A phenylalanine, flanked by a proline at the end of a helix, is the landmark of this site on a MarR family winged helix-turn-helix transcriptional regulator from Novosphingobium. Nearby alanines extend it into a nonpolar patch with a charged rim. All structures and binding effects described here are computed, and none is measured.

Target sequence: MHQRLCVCTTMRRATRALTRAYDEALAPFGITVQQFAILRDIQRAGTIPLPRLAEGLVMDRTSLYRALPPLEREGLLVLESPSPRSRTATLTPAGQQRVQDANPAWEALQTRILGAMQPGEWDQMQSSADRLATQLSSGTL

Starting design, a 91-residue minibinder: SEIERRYNSMVAEYVEMMQGSPSDDAIKILMDLLRELLEAIEKEQKKLSSSGGDSDDQQARDRRYDRMISSIRNMIAALKAKLERQKAKNQ

Co-folded model of the target and the binder:
């Protein structure tokens, strides 16, 4: 029987369980799901300004800026400053390869998670979460 | 290639194994299959290096095999840890 928890705790529980599952699937490839998401979004964009990257990942900029140096030190991406107030990220060939190597594990888990849901269940969950986020941001509860 | 197909299949089974509740025997079987694949990759690497070629294509394939070997070893280690946790719970 599902225990009734506060809304915040319920969402945190689901998020932490998902993070653990994706981290386990990706661990053989030496990256976390956060690192995978960062690298994949850079790969899709080619070269991307850091504020845009943070926005797309739904990460605060401080958290993103703390996450990028380890990836650069590992040789997976390059950070450049084409102007004094603009920094960009681009994948190296090694970074592109890391995403390519890990992607089948990510896809396998994605398929397993969605396959465990009833038809339409994820769509309903996503719609409910989006509506809640919008109502909270706009003050319309 | 046959090695690539086996590898992709094993990655999918690894994900299934880590997220499910497999029997101890199922985990052991996957670990054995991963060890067999590891040996097959290493044998293919030696065969290629003994042919005397050193083209950019061979270097790229060697690097691909090195990455596969690394991930397979990591998968075996993770499965072994899962097996030990399951044995401890069933005592």
């Amino acid at each position: 029987m599902h225990q009734r928890l506060c809304v915040c705790t319920t969402m945190r529980r689901a998020t932490r369980a998902l993070t653990r599952a994706y981290d386990e699937a990706l661990a053989p490839f030496g990256i976390t799901v956060q690192q995978f998401a960062i690298l994949r979004d850079i790969q899709r964009a080619g070269t991307i300004p850091l504020p845009r990257l943070a926005e797309g990942l739904v990460m605060d900029r401080t958290s993103l800026y703390r996450a990028l140096p380890p990836l650069e030190r590992e040789g997976l991406l390059v950070l450049e400053s084409p102007s004094p107030r603009s920094r960009t990220a681009t994948l190296t060939p090694a970074g592109q390869q890391r995403v390519q190597d890990a992607n089948p594990a990510w896809e396998a888990l994605q398929t397993r998670i969605l396959g465990a849901m009833q038809p339409g269940e994820w769509d309903q969950m996503q719609s409910s979460a989006d509506r809640l986020a919008t109502q909270l941001s706009s003050g319309t509860l | 290639s046959e090695i690539e197909r086996r590898y992709n299949s094993m990655v999918a089974e690894y994900v299934e194994m880590m997220q499910g509740s497999p029997s101890d025997d199922a985990i052991k079987i996957l670990m054995d299959l991963l060890r067999e694949l590891l040996e097959a990759i290493e044998k293919e690497q030696k065969k290629l290096s003994s042919s005397g070629g050193d083209s950019d294509d061979q270097q790229a394939r060697d690097r691909r095999y090195d990455r596969m070997i690394s991930s397979i070893r990591n998968m075996i280690a993770a499965l072994k840890a899962k097996l030990e946790r399951q044995k401890a719970k069933n005592q």

The binder's first helix lies across target F29, A105 and L109, while its third runs past target P28 and D101.

## Variant 1: positions 8 and 16

The edits are N to S at position 8 and E to N at position 16. Binder N8 has no lasting contact, while E16 forms a salt bridge with target R112. Predicted affinity increases, and this becomes the working design. N16 only grazes R112, and binder V15 gains contact with target A25. These contacts do not clearly explain the gain, but the salt bridge appears dispensable.

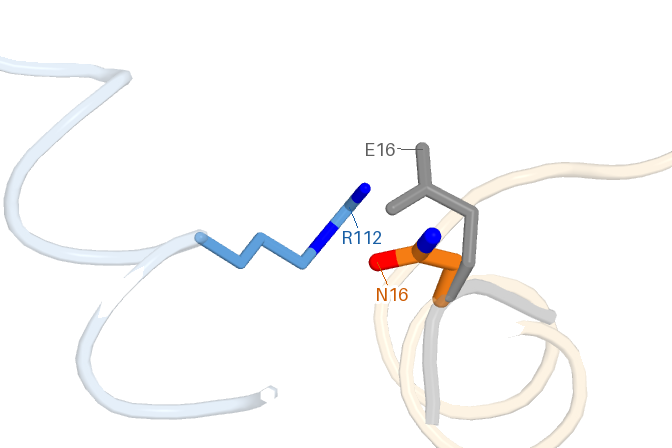
E to N at position 16 beside target R112, with the old side chain gray, the new one orange and target residues blue. Only one of the repeated predictions is pictured each time, with dashes for its possible hydrogen bonds; the text follows the consensus of the predictions, so the two can differ.

## Variant 2: positions 7 and 71

Y to W at position 7 accompanies S to E at position 71. Binder Y7 brushes target F29, and S71 rests against target P28 and F29. The result is a large predicted loss. No reliable pose emerges, though a bulkier ring or a charge beside these nonpolar residues could plausibly disrupt the fit.

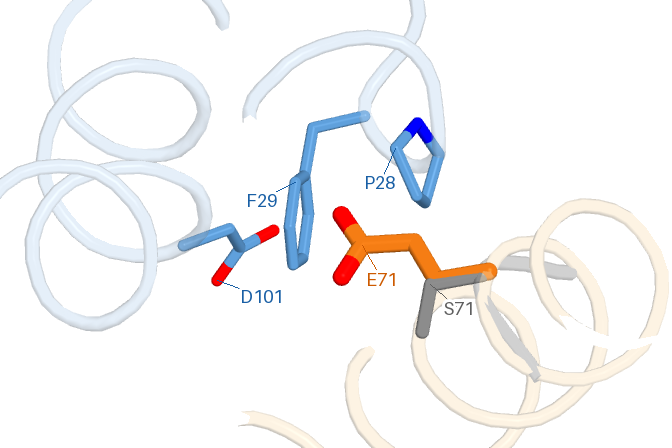
S to E at position 71, overlaid on the earlier pose, with target P28, F29 and D101.

## Variant 3: positions 11 and 71

This variant combines V to T at position 11 with S to N at position 71. Both original residues touch target F29, with V11 also reaching target A105 and S71 target P28. The modelled interaction gets much weaker. T11 adds target P104, but N71 leaves P28, and binder Y14 loses target E24 and A25. Both edits bring polar groups against F29, where shedding their water is probably costly.

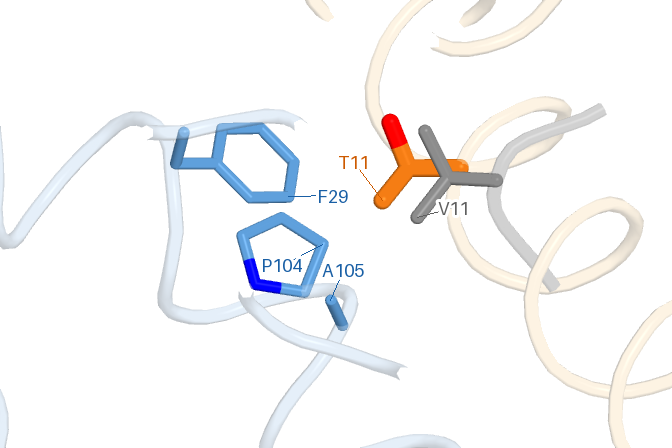
V to T at position 11, with target F29, P104 and A105.

## Variant 4: positions 11 and 18

V to T at position 11 now comes with M to E at position 18. The valine sits on target F29 and A105, and the methionine skims target E24. Predicted binding is sharply reduced. The binder cannot be placed confidently, so repulsion between its E18 and target E24 is only a possibility, alongside the added polarity at 11.

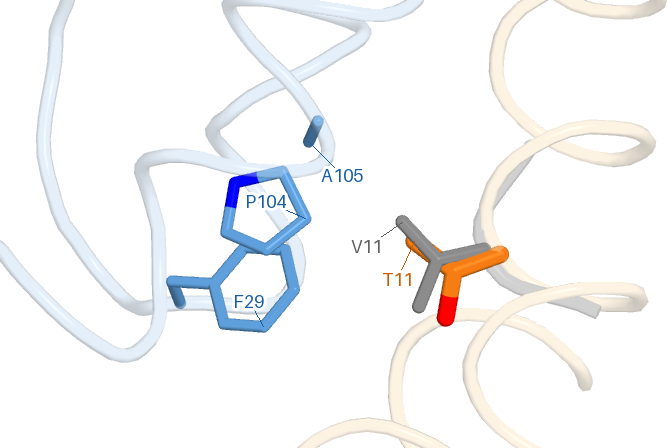
V to T at position 11, overlaid on the earlier pose, with target F29, P104 and A105.

## Variant 5: positions 19 and 67

The edits are Q to L at position 19 and R to M at position 67. Binder Q19 contacts target A21, L109 and R112 and hydrogen-bonds to E24. Binder R67 touches target Q97 and forms a salt bridge with D101. The pair is predicted to weaken binding greatly. Both replacements lack the original polar groups, but without a trustworthy pose the cause stays open.

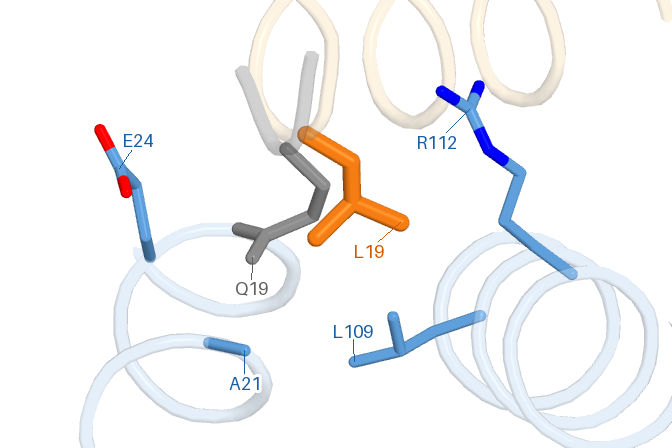
Q to L at position 19, with target A21, E24, L109 and R112.

## Variant 6: positions 7 and 11

Y to F at position 7 joins V to T at position 11. The tyrosine just reaches target F29, while the valine covers both F29 and A105. Predicted affinity decreases steeply. F7 now lies against F29, T11 keeps the valine's partners, and binder S71 loses target P28. Every variant containing T11 fares badly, suggesting that a hydroxyl suits this nonpolar spot poorly, although that edit is never tested alone.

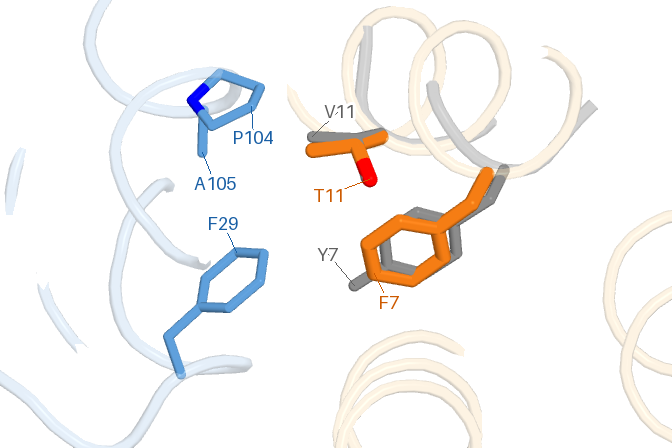
V to T at position 11 and Y to F at position 7, with target F29, P104 and A105.

## Variant 7: positions 12 and 71

Two residues shrink: A to G at position 12 and S to A at position 71. Binder A12 grazes target A108, and S71 meets target P28 and F29. Predicted binding is essentially unchanged, so the working design stays. A71 retains only F29. Compared with glutamate and asparagine, alanine suggests that smallness matters more here than serine's hydroxyl.

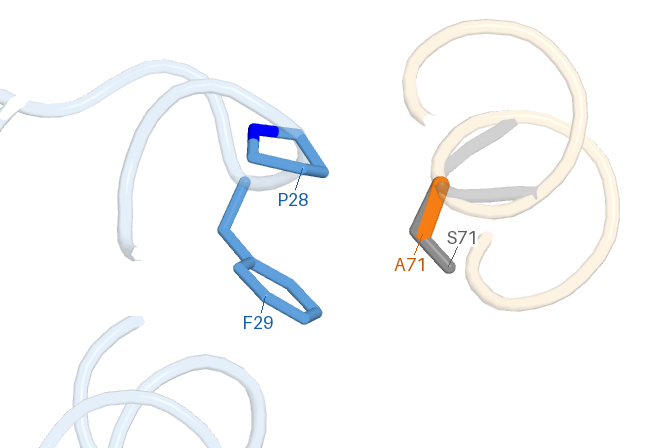
S to A at position 71, with target P28 and F29.

## Variant 8: positions 18 and 19

M to K at position 18 is paired with Q to H at position 19. Binder M18 lightly touches target E24, while Q19 hydrogen-bonds to it and leans on target A21, L109 and R112. A large predicted loss follows. With no dependable pose, the contacts offer no explanation.

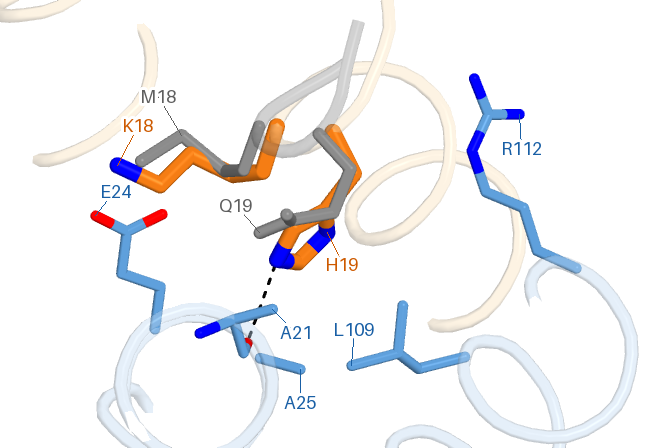
Q to H at position 19 and M to K at position 18, with target A21, E24, A25, L109 and R112.

## Variant 9: positions 7 and 19

The edits are Y to F at position 7 and Q to F at position 19. Binder Y7 skims target F29, and Q19 sits among target A21, E24, L109 and R112. Together they are predicted to strengthen binding, and both enter the working design.

F7 settles against target F29 and D101. F19 gives up the hydrogen bond to E24 but keeps glutamine's neighbours, adds target A25 and makes a backbone hydrogen bond to R112. Its broad ring probably covers the nonpolar surface more fully, though the two edits' contributions cannot be separated.

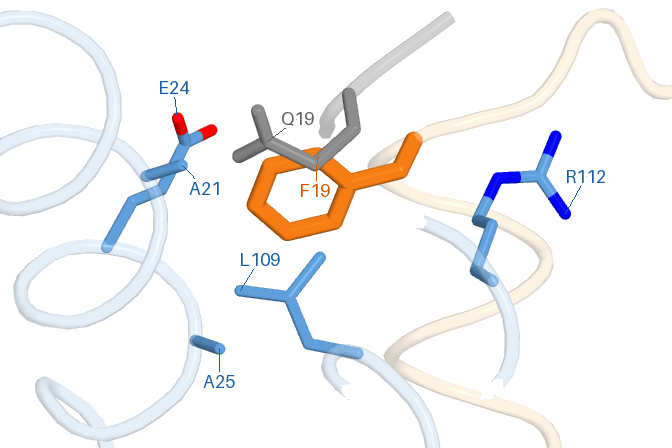
Q to F at position 19, with target A21, E24, A25, L109 and R112.

## Variant 10: positions 8 and 75

S to G at position 8 accompanies M to R at position 75. Binder S8 brushes target P104, and M75 rests on target P28. The modelled interaction gets far weaker. No convincing pose is found. Glycine may loosen the first helix, or arginine's charge may be a poor match for the proline ring.

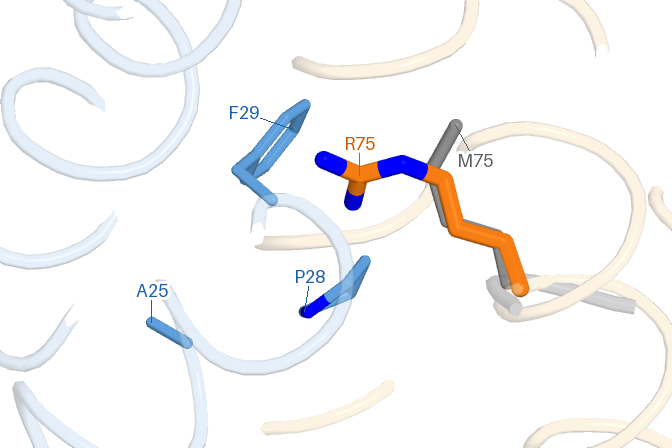
M to R at position 75, overlaid on the earlier pose, with target A25, P28 and F29.

## Variant 11: positions 8 and 64

Here the edits are S to D at position 8 and R to D at position 64. The serine grazes target P104, while the arginine touches target Q97 and forms a salt bridge with D101. Predicted affinity decreases. D8 presses against P104, and D64 keeps Q97 but loses the bridge. Added negative charge near acidic D101 may be responsible.

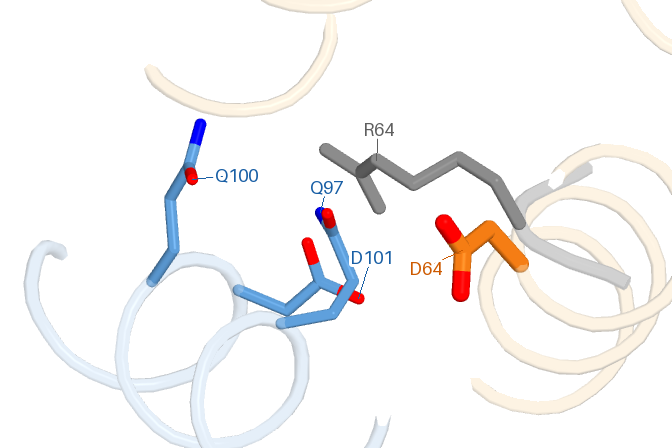
R to D at position 64, with target Q97, Q100 and D101.

## Variant 12: positions 7 and 67

F to L at position 7 comes with R to L at position 67. Binder F7 contacts target F29 and D101, while R67 hydrogen-bonds to the F29 backbone and lies along target R98 despite their like charges. Predicted binding is reduced. L7 makes no stable contact, and L67 scarcely reaches R98. Leucine seems to lack the reach of either original residue.

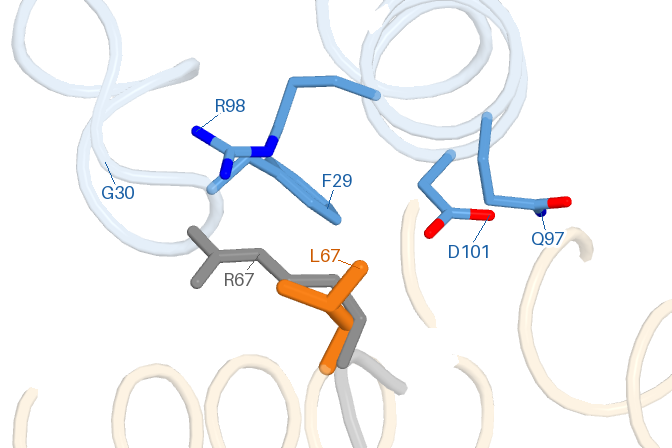
R to L at position 67, with target F29, G30, Q97, R98 and D101.

## Variant 13: positions 4 and 19

The edits are E to D at position 4 and F to M at position 19. Binder E4 has no consistent partner, whereas F19 spans target A21, E24, A25, L109 and R112. The outcome is a predicted loss. D4 remains unengaged, and M19 loses E24, A25 and the backbone hydrogen bond. A flexible chain probably covers this patch less well than a ring.

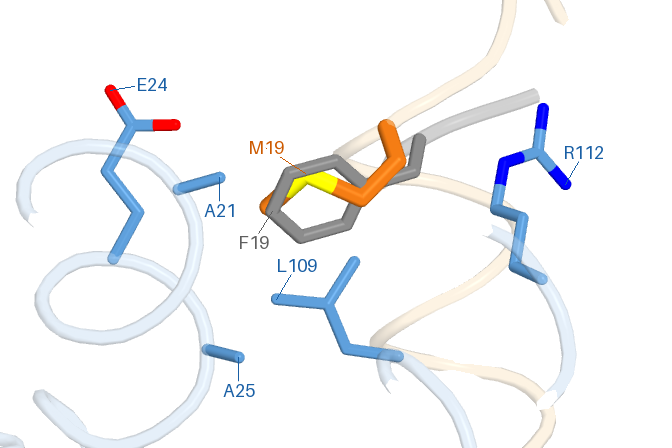
F to M at position 19, with target A21, E24, A25, L109 and R112.

## Variant 14: positions 64 and 75

R to K at position 64 joins M to T at position 75. The arginine engages target Q97 and D101, and the methionine covers target P28. Predicted affinity decreases greatly. K64 keeps Q97 without the salt bridge, and the shorter T75 hardly reaches P28. Either lost contact could contribute.

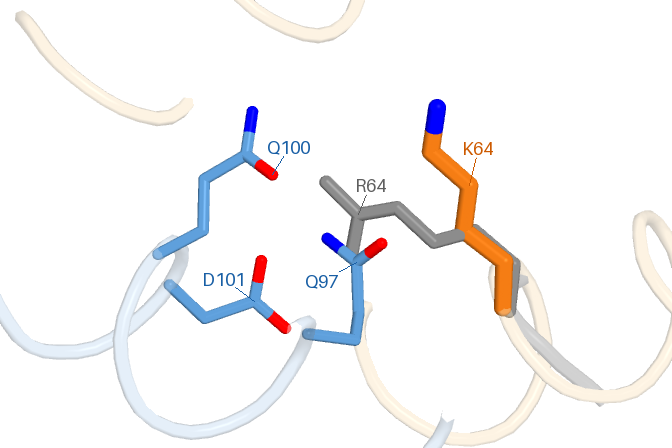
R to K at position 64, with target Q97, Q100 and D101.

## Variant 15: positions 64 and 74

R to K at position 64 now accompanies N to D at position 74. Binder R64 meets target Q97 and D101, while N74 touches target P28 and hydrogen-bonds to its backbone. Predicted binding stays about level, and neither edit is kept. K64 still touches Q97 and D74 still touches P28, but the salt bridge and hydrogen bond vanish. Since lysine is tolerated here, T75 is the likelier cause of the previous loss.

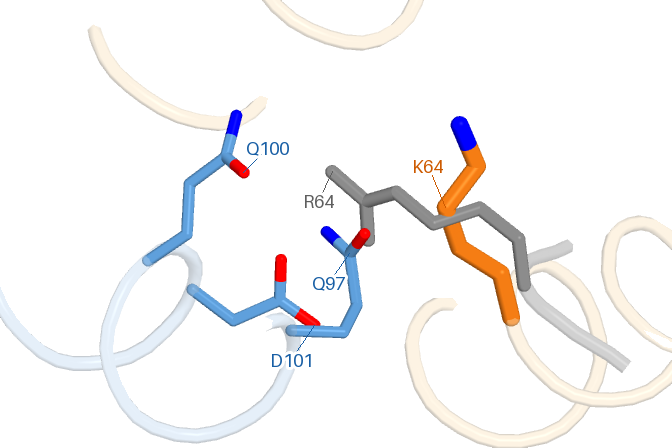
R to K at position 64, beside target Q97, Q100 and D101.

## Variant 16: positions 13 and 68

The edits are E to A at position 13 and M to Q at position 68. Binder E13 has no persistent contact, and M68 skims target D101. Predicted binding is improved, and the working design takes both edits. Q68 hydrogen-bonds to D101 as binder R64 loses its salt bridge, and binder N16 gains a hydrogen bond to target R112. An amide likely suits D101 better than methionine does, although A13, still out of contact, might help by stabilizing its helix.

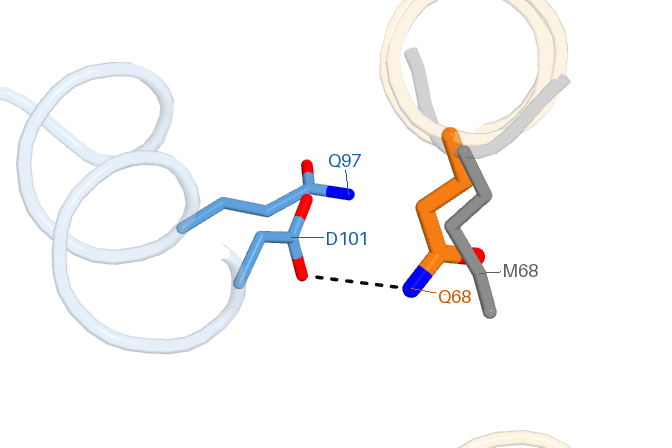
M to Q at position 68, with target Q97 and D101.

## What the predictions favor

The best design overall is variant 16: SEIERRFSSMVAAYVNMMFGSPSDDAIKILMDLLRELLEAIEKEQKKLSSSGGDSDDQQARDRRYDRQISSIRNMIAALKAKLERQKAKNQ

It carries F7, S8, A13, N16, F19 and Q68, with a confidently modelled interface and a large predicted gain over the start.

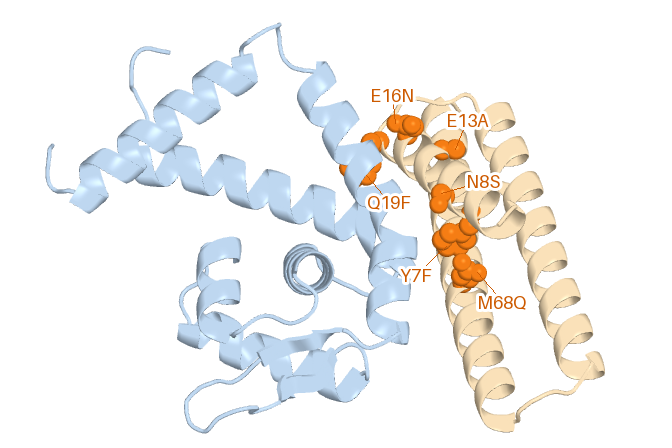
The final complex, with the target pale blue, the binder pale orange and side chains that differ from the start as orange spheres.

The predictions favor nonpolar coverage of the site's centre: binder F7 and V11 on target F29, binder V15 on target A105, A108 and L109, and binder M75 on target P28. Position 19 does best with phenylalanine across target A21, A25 and L109, while position 71 suits a small side chain.

At the rim, they favor hydrogen bonding, from binder Q68 to target D101, binder R67 to the target F29 backbone, and binder N16 to target R112. The starting salt bridges appear expendable.

Because edits come in pairs, individual preferences remain inferences. Within that limit, the predictions disfavor a hydroxyl at binder position 11, larger polar residues at 71, short or charged residues at 75, and negative charge at 64.